Scientist: An arginine amid aromatic side chains marks this site on the target, a DUF6314 domain-containing protein from Rhodobacterales.

The target sequence is MLTLADFAGTWRLHRTIEDHLGPPGRFEGVASLRPEGDGLRYREDGVLRLGDGPAMAAHRDYLWHHAGDLIEVRFPDGRPFHAFRPEGCAPGTDHPCGLDLYRVTYDVTAWPAWGTEWVVTGPAKDYRMRSAYRRA

The starting minibinder, 72 residues long, is DENKKFLKPVKAFLRPYGPFFDPDNENSRKAKKEVDELLEDFEKNGGDQDDLLSSLSEVFEKYLGGISVSLA

A model of the two together, with the target as the first chain:
């Protein structure tokens, strides 16, 4: 079973978005997990293109901490997001947000390559987001 | 209209960042309101595309943190 420290470092990140209610998307960039306090600060920087739209540079941060055998992921302001077990290929905890439901799977079976899949449903949302990480 | 053509991909950009905009969170509601006002003003009055994205990023930082957007 991996620990939080195993994720530390820099990762090349490729992401696809399959959206049933909007354009498909691709994101290419770099993710880093760096020590901050008693956890890691996750940051991804990259370029997102949705459909034939303009390329947009974007970043996104989260905070990662141990929670027993789990890794807890929080938004930058400390609000809870989800938690996952860093073992095998298994679902993390669901994140309800208003009428939307964000469901995640973490796959670490091919470590040090790893990935996530988000499945998002709601009255105006119906998309999947797949992210693949490889050491930089 | 060029303003509306630019706003479509900007709105699409915001969709995958949905978890940051929790309607049960006061700061998220304030951020959403200011975002909507910026988009509406741009639609009606136009402006610089880079300035719009910079203004959106300022709203993200003010209320949410950890998100930004710019033209690549």
């Amino acid at each position: 079973m991996l620990t939080l420290a195993d994720f530390a470092g820099t990762w090349r990140l490729h992401r696809t978005i399959e959206d049933h209610l909007g354009p498909p998307g691709r994101f290419e960039g770099v993710a880093s997990l760096r020590p901050e306090g008693d956890g890691l600060r996750y940051r991804e920087d990259g370029v997102l293109r949705l459909g034939d739209g303009p390329a947009m540079a974007a970043h996104r941060d989260y905070l990662w901490h141990h929670a027993g055998d789990l890794i807890e992921v929080r938004f930058p302001d400390g609000r809870p997001f989800h938690a996952f077990r860093p073992e095998g290929c298994a679902p993390g905890t669901d994140h309800p947000c208003g009428l939307d439901l964000y469901r995640v799977t973490y796959d670490v079976t091919a470590w040090p390559a790893w990935g996530t899949e988000w499945v998002v449903t709601g009255p105006a949302k119906d998309y999947r987001m797949r992210s693949a990480y490889r050491r930089a | 209209d060029e303003n509306k053509k630019f706003l479509k991909p900007v709105k699409a950009f915001l969709r995958p960042y949905g978890p940051f905009f929790d309607p049960d969170n006061e700061n998220s509601r304030k951020a959403k309101k200011e975002v909507d006002e910026l988009l509406e003003d741009f639609e009606k009055n136009g402006g610089d595309q880079d300035d719009l994205l910079s203004s959106l990023s300022e709203v993200f930082e003010k209320y949410l943190g950890g998100i930004s957007v710019s033209l690549a």

Colleague: Nothing here is measured, as both the structures and the changes in binding are a model's predictions.

Scientist: What does L64P do, in the binder's third helix?

Colleague: Computed binding goes down sharply. L64 only grazes target P76 and R79, and the proline variant cannot be placed reliably. Proline lacks a backbone NH, so it may disrupt the helix.

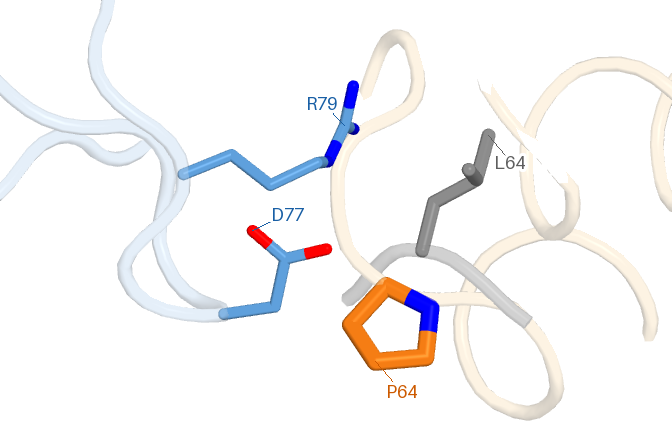
L64P is overlaid on the earlier pose near target D77 and R79, with the old side chain gray, the new orange and target residues blue. Throughout, dashed lines are the polar contacts of just the one model drawn; a bond that most other predictions lack is treated as absent in the text.

Scientist: And L64H?

Colleague: It is computed to be unfavorable. Histidine hydrogen-bonds to target R79, but binder N25 loses its contact with that arginine. Leucine may support the local structure better than either replacement.

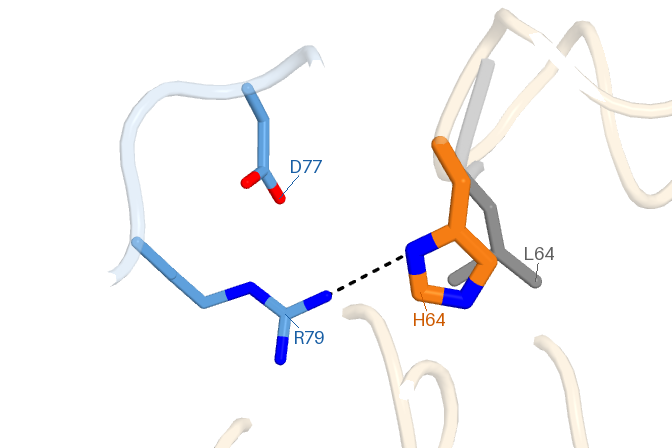
L64H is shown with target D77 and R79.

Scientist: What about G66S, in the loop before the binder's strand?

Colleague: Computed binding goes down. Serine keeps the backbone hydrogen bond with target D61, adds another bond to it and packs against D61 and P76. However, binder R15 loses its bond to the target's A124 backbone. The loop may need glycine's flexibility.

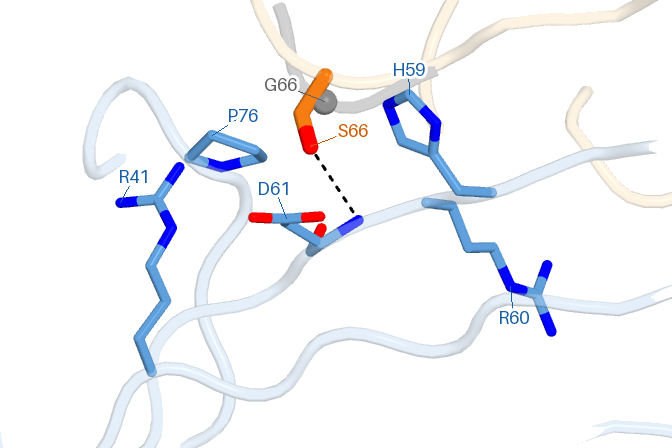
G66S is shown with target H59, R60, D61 and P76.

Scientist: How does G18L fare, in the first helix?

Colleague: It is computed to be strongly unfavorable. Glycine skims target C97, Y102 and K125, while leucine rests against K125. Some contacts form elsewhere, but binder R15, F20 and P23 lose theirs with target A124, R60 and G98, respectively. The added bulk probably shifts the helix.

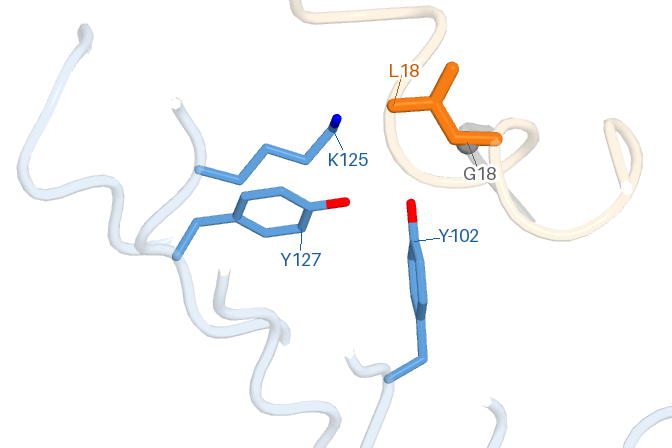
G18L appears beside target Y102, K125 and Y127.

Scientist: And L71F, on the binder's strand?

Colleague: Computed binding goes far down. Phenylalanine retains leucine's contact with target P54 and adds M56, while binder R15 loses its bond to target A124. Those changes hardly explain so large a drop.

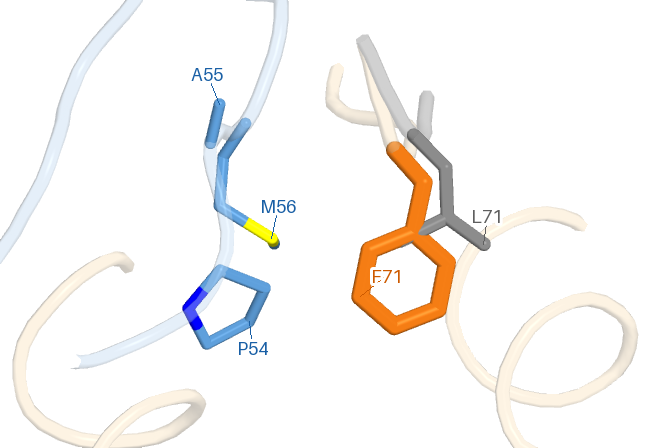
L71F is shown with target P54, A55 and M56.

Scientist: What happens with P19K, in the first helix?

Colleague: This step is computed to be very unfavorable. Like proline, lysine lies against target F75, F81 and Y102, and its backbone gains bonds to H95 and Y102. But its positive charge approaches target R60, which loses its bond to binder P16. Repulsion is a likely cause.

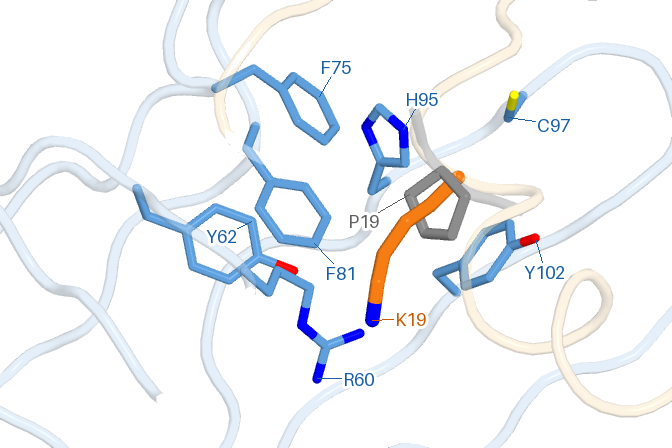
P19K appears among target R60, F75, F81, H95 and Y102.

Scientist: What about N25S, in the loop after that helix?

Colleague: Computed binding goes down. Asparagine leans on target R79, which the shorter serine scarcely reaches, so lost packing is the probable cost.

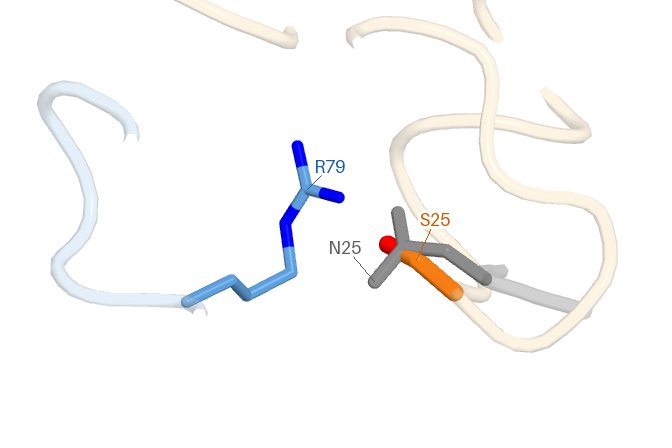
N25S is shown with target R79.

Scientist: And F20A, back in the first helix?

Colleague: That substitution is computed to be unfavorable. The ring lies against target R60, Y62, F75 and P76. Of these, alanine reaches only F75, though the backbone bond to target R79 survives. New hydrogen bonds elsewhere apparently cannot make up for the ring.

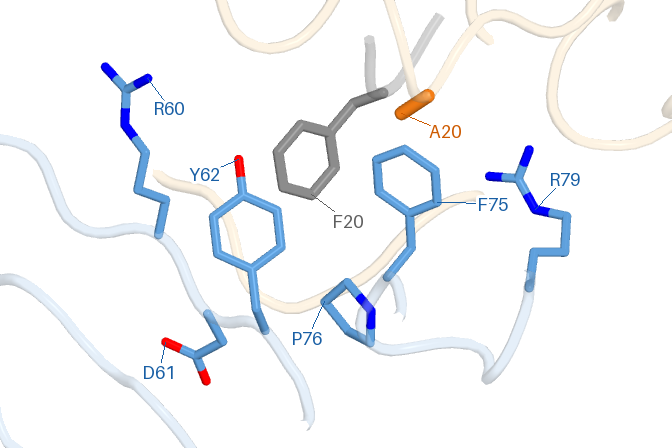
F20A appears with target R60, Y62, F75, P76 and R79.

Scientist: What does P9T do, earlier in that helix?

Colleague: Computed binding goes up, making this the incumbent, the best design so far and the base for further steps. Both residues touch target P54, so contacts don't explain the gain. Removing a proline may steady the helix.

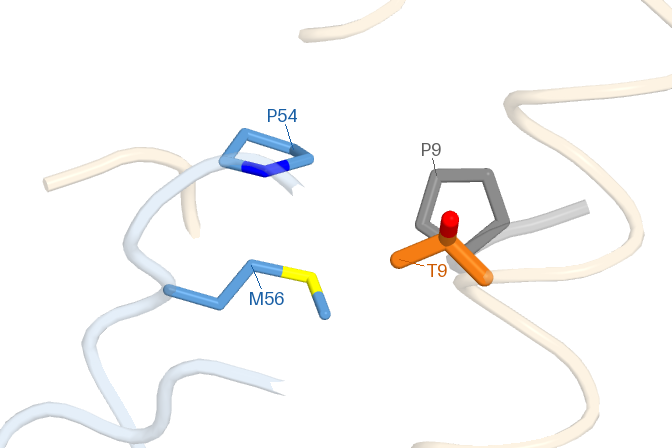
P9T is shown with target P54 and M56.

Scientist: How does F20L compare with that incumbent?

Colleague: Computed binding goes down steeply. Leucine keeps target F75 but loses R60, Y62, P76 and the backbone bond to R79, which even alanine retains. Being hydrophobic seems insufficient here, and a branched side chain may fit poorly.

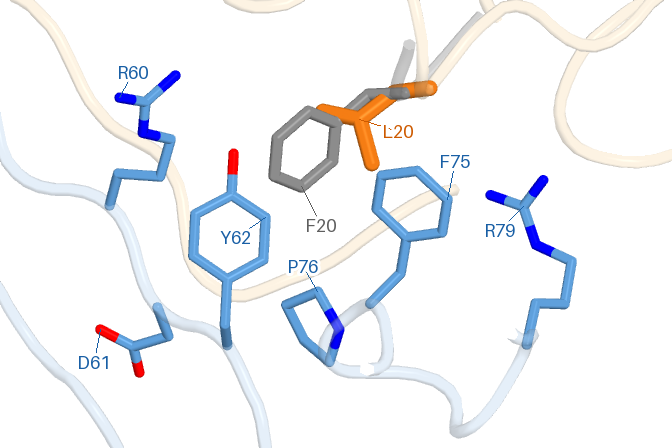
F20L appears with target R60, Y62, F75, P76 and R79.

Scientist: And G65H, in the loop after the third helix?

Colleague: It is computed to be unfavorable. Either residue merely brushes target P76. Farther away, binder R15 trades its bond to target A124 for one to L21, so the effect may be indirect, through loop shape.

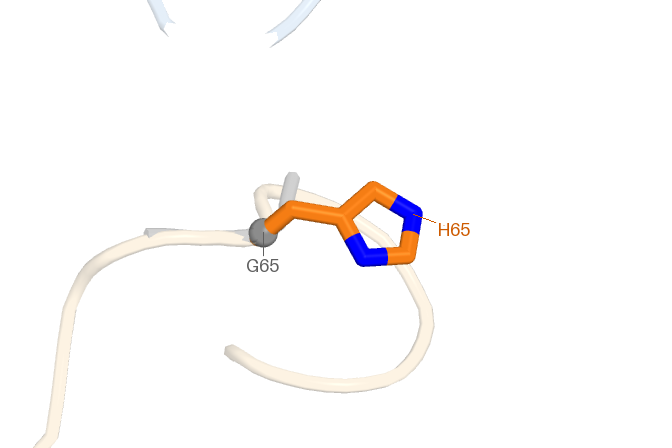
G65H is shown with no target residue near enough to draw.

Scientist: What about I67V, in the strand?

Colleague: Computed binding goes down. Isoleucine makes marginal contact with target H59, whereas valine's backbone hydrogen-bonds to it. Binder R15 again loses its bond to target A124, but the contacts offer no clear cause.

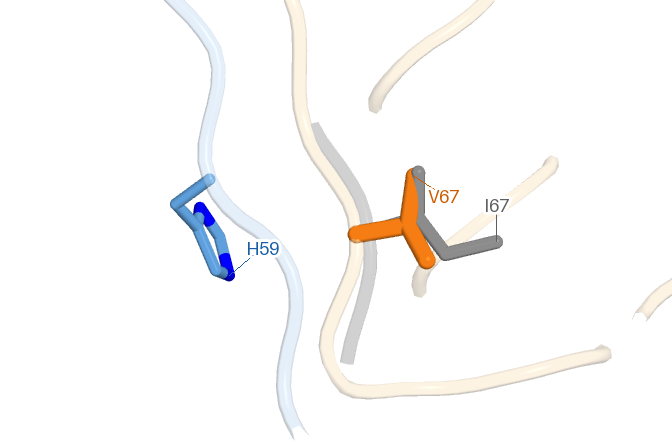
I67V is shown with target H59.

Scientist: What happens with P16Y, in the first helix?

Colleague: It is computed to be strongly favorable and joins P9T in the incumbent. Proline offers only a backbone bond to target R60. Tyrosine keeps that, packs against target I17, D19, L50, Y127 and M129, and hydrogen-bonds to D19. Covering this largely nonpolar patch probably outweighs what binder F13 loses at target M56 and A58. The bond from binder R15 to target A124 goes too, so it appears dispensable.

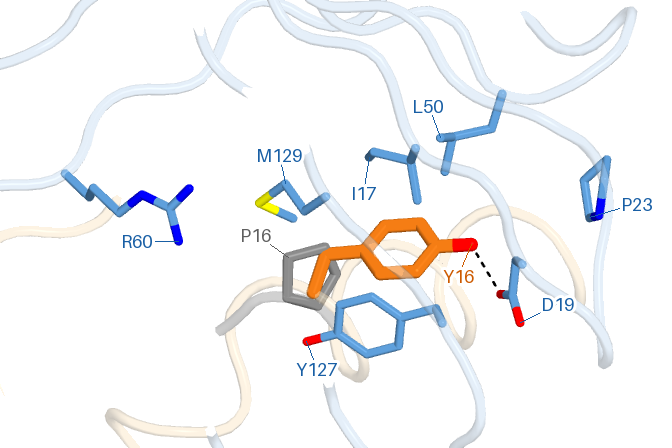
P16Y appears among target I17, D19, L50, Y127 and M129.

Scientist: And F20E on this incumbent?

Colleague: Computed binding is about level, so F20 stays. Glutamate keeps target F75 and gives up R60, Y62 and P76. In exchange it reaches H95 and C97, hydrogen-bonds to H95 and forms a salt bridge with R79, which plausibly offsets the lost packing.

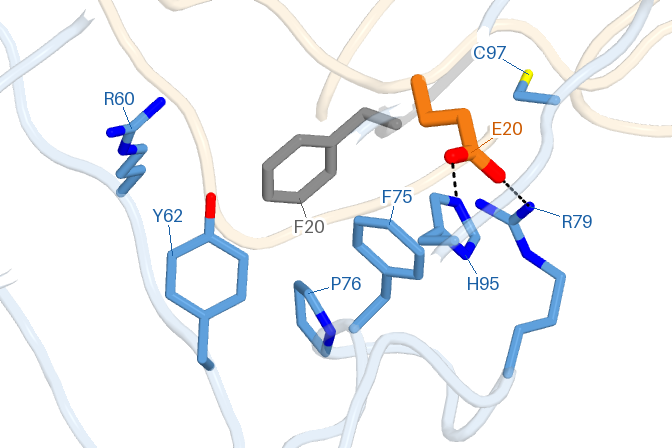
F20E is shown with target F75, R79, H95 and C97.

Scientist: What does Y16H do?

Colleague: It is computed to be roughly neutral, and Y16 is retained. Histidine still covers target I17, D19, L50 and Y127, but loses M129 and the bonds to D19 and R60. Binder P19 also loses its aromatic contacts. Ring packing at position 16 may matter more than those hydrogen bonds.

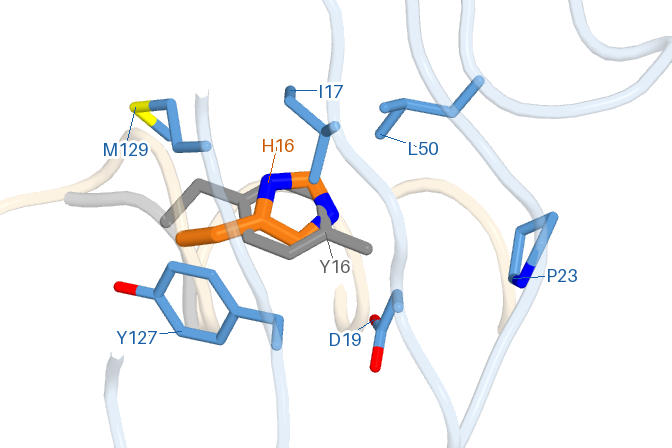
Y16H appears among target I17, D19, L50, Y127 and M129.

Scientist: How about F20Y?

Colleague: Computed binding hardly moves, and the incumbent stands. Tyrosine preserves phenylalanine's contacts and adds a hydrogen bond to the target's D61 backbone. That bond may only repay the cost of taking the hydroxyl out of water.

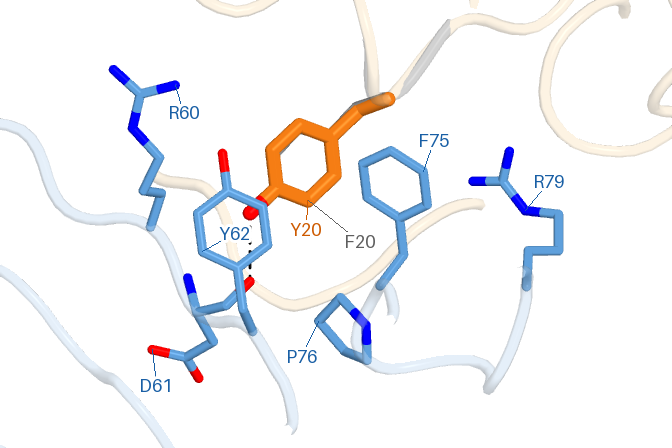
F20Y is shown with target R60, D61, Y62, F75 and P76.

Scientist: And T9Y?

Colleague: The step leaves computed binding essentially unchanged, so T9 stays. In the incumbent, threonine touches target L50 and M56. Tyrosine contacts target P23, L50, G53 and P54 and hydrogen-bonds to D52. This fits the idea that removing proline matters more than the particular contacts.

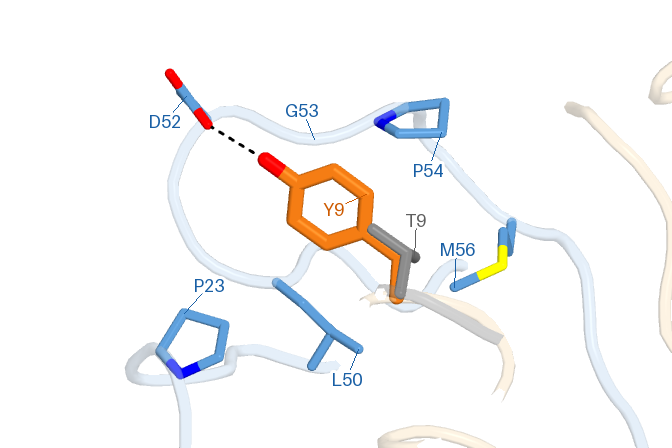
T9Y appears with target P23, L50, D52, P54 and M56.

Scientist: Which design is best overall?

Colleague: P9T+P16Y, with computed binding far above the start and a confidently predicted interface.

Its sequence is DENKKFLKTVKAFLRYYGPFFDPDNENSRKAKKEVDELLEDFEKNGGDQDDLLSSLSEVFEKYLGGISVSLA

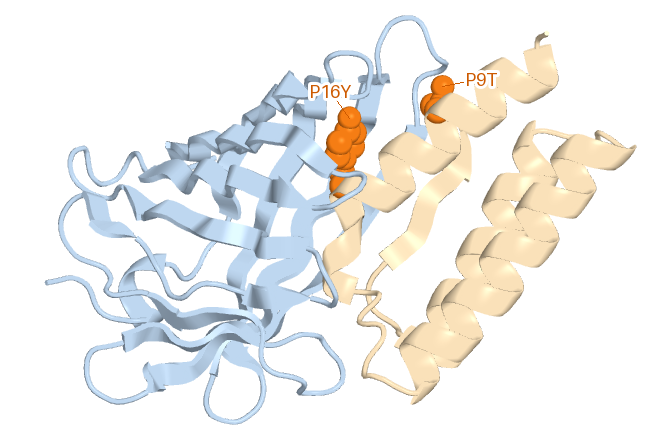
The whole complex shows the target in pale blue, the binder in pale orange and the P9T+P16Y side chains as orange spheres.

Scientist: So what does this target want from a binder?

Colleague: The predictions favor a helix laid against the target's strands, alongside backbone pairing from binder G66, S68, S70 and A72 to target D61, H59, A57 and A55. On the helix, binder R15 forms a salt bridge with target D19, and position 16 does best with a ring, tyrosine or histidine, against target I17, L50 and Y127. Binder position 20 suits phenylalanine or tyrosine near target R60 and F75, or glutamate paired with R79. Binder position 9 takes threonine or tyrosine over proline.

Within the binder, the predictions also favor keeping N25, L64, I67, L71 and the glycines at 18, 65 and 66. They disfavor alanine or leucine at 20, and lysine at 19, where its charge sits beside the target's R60.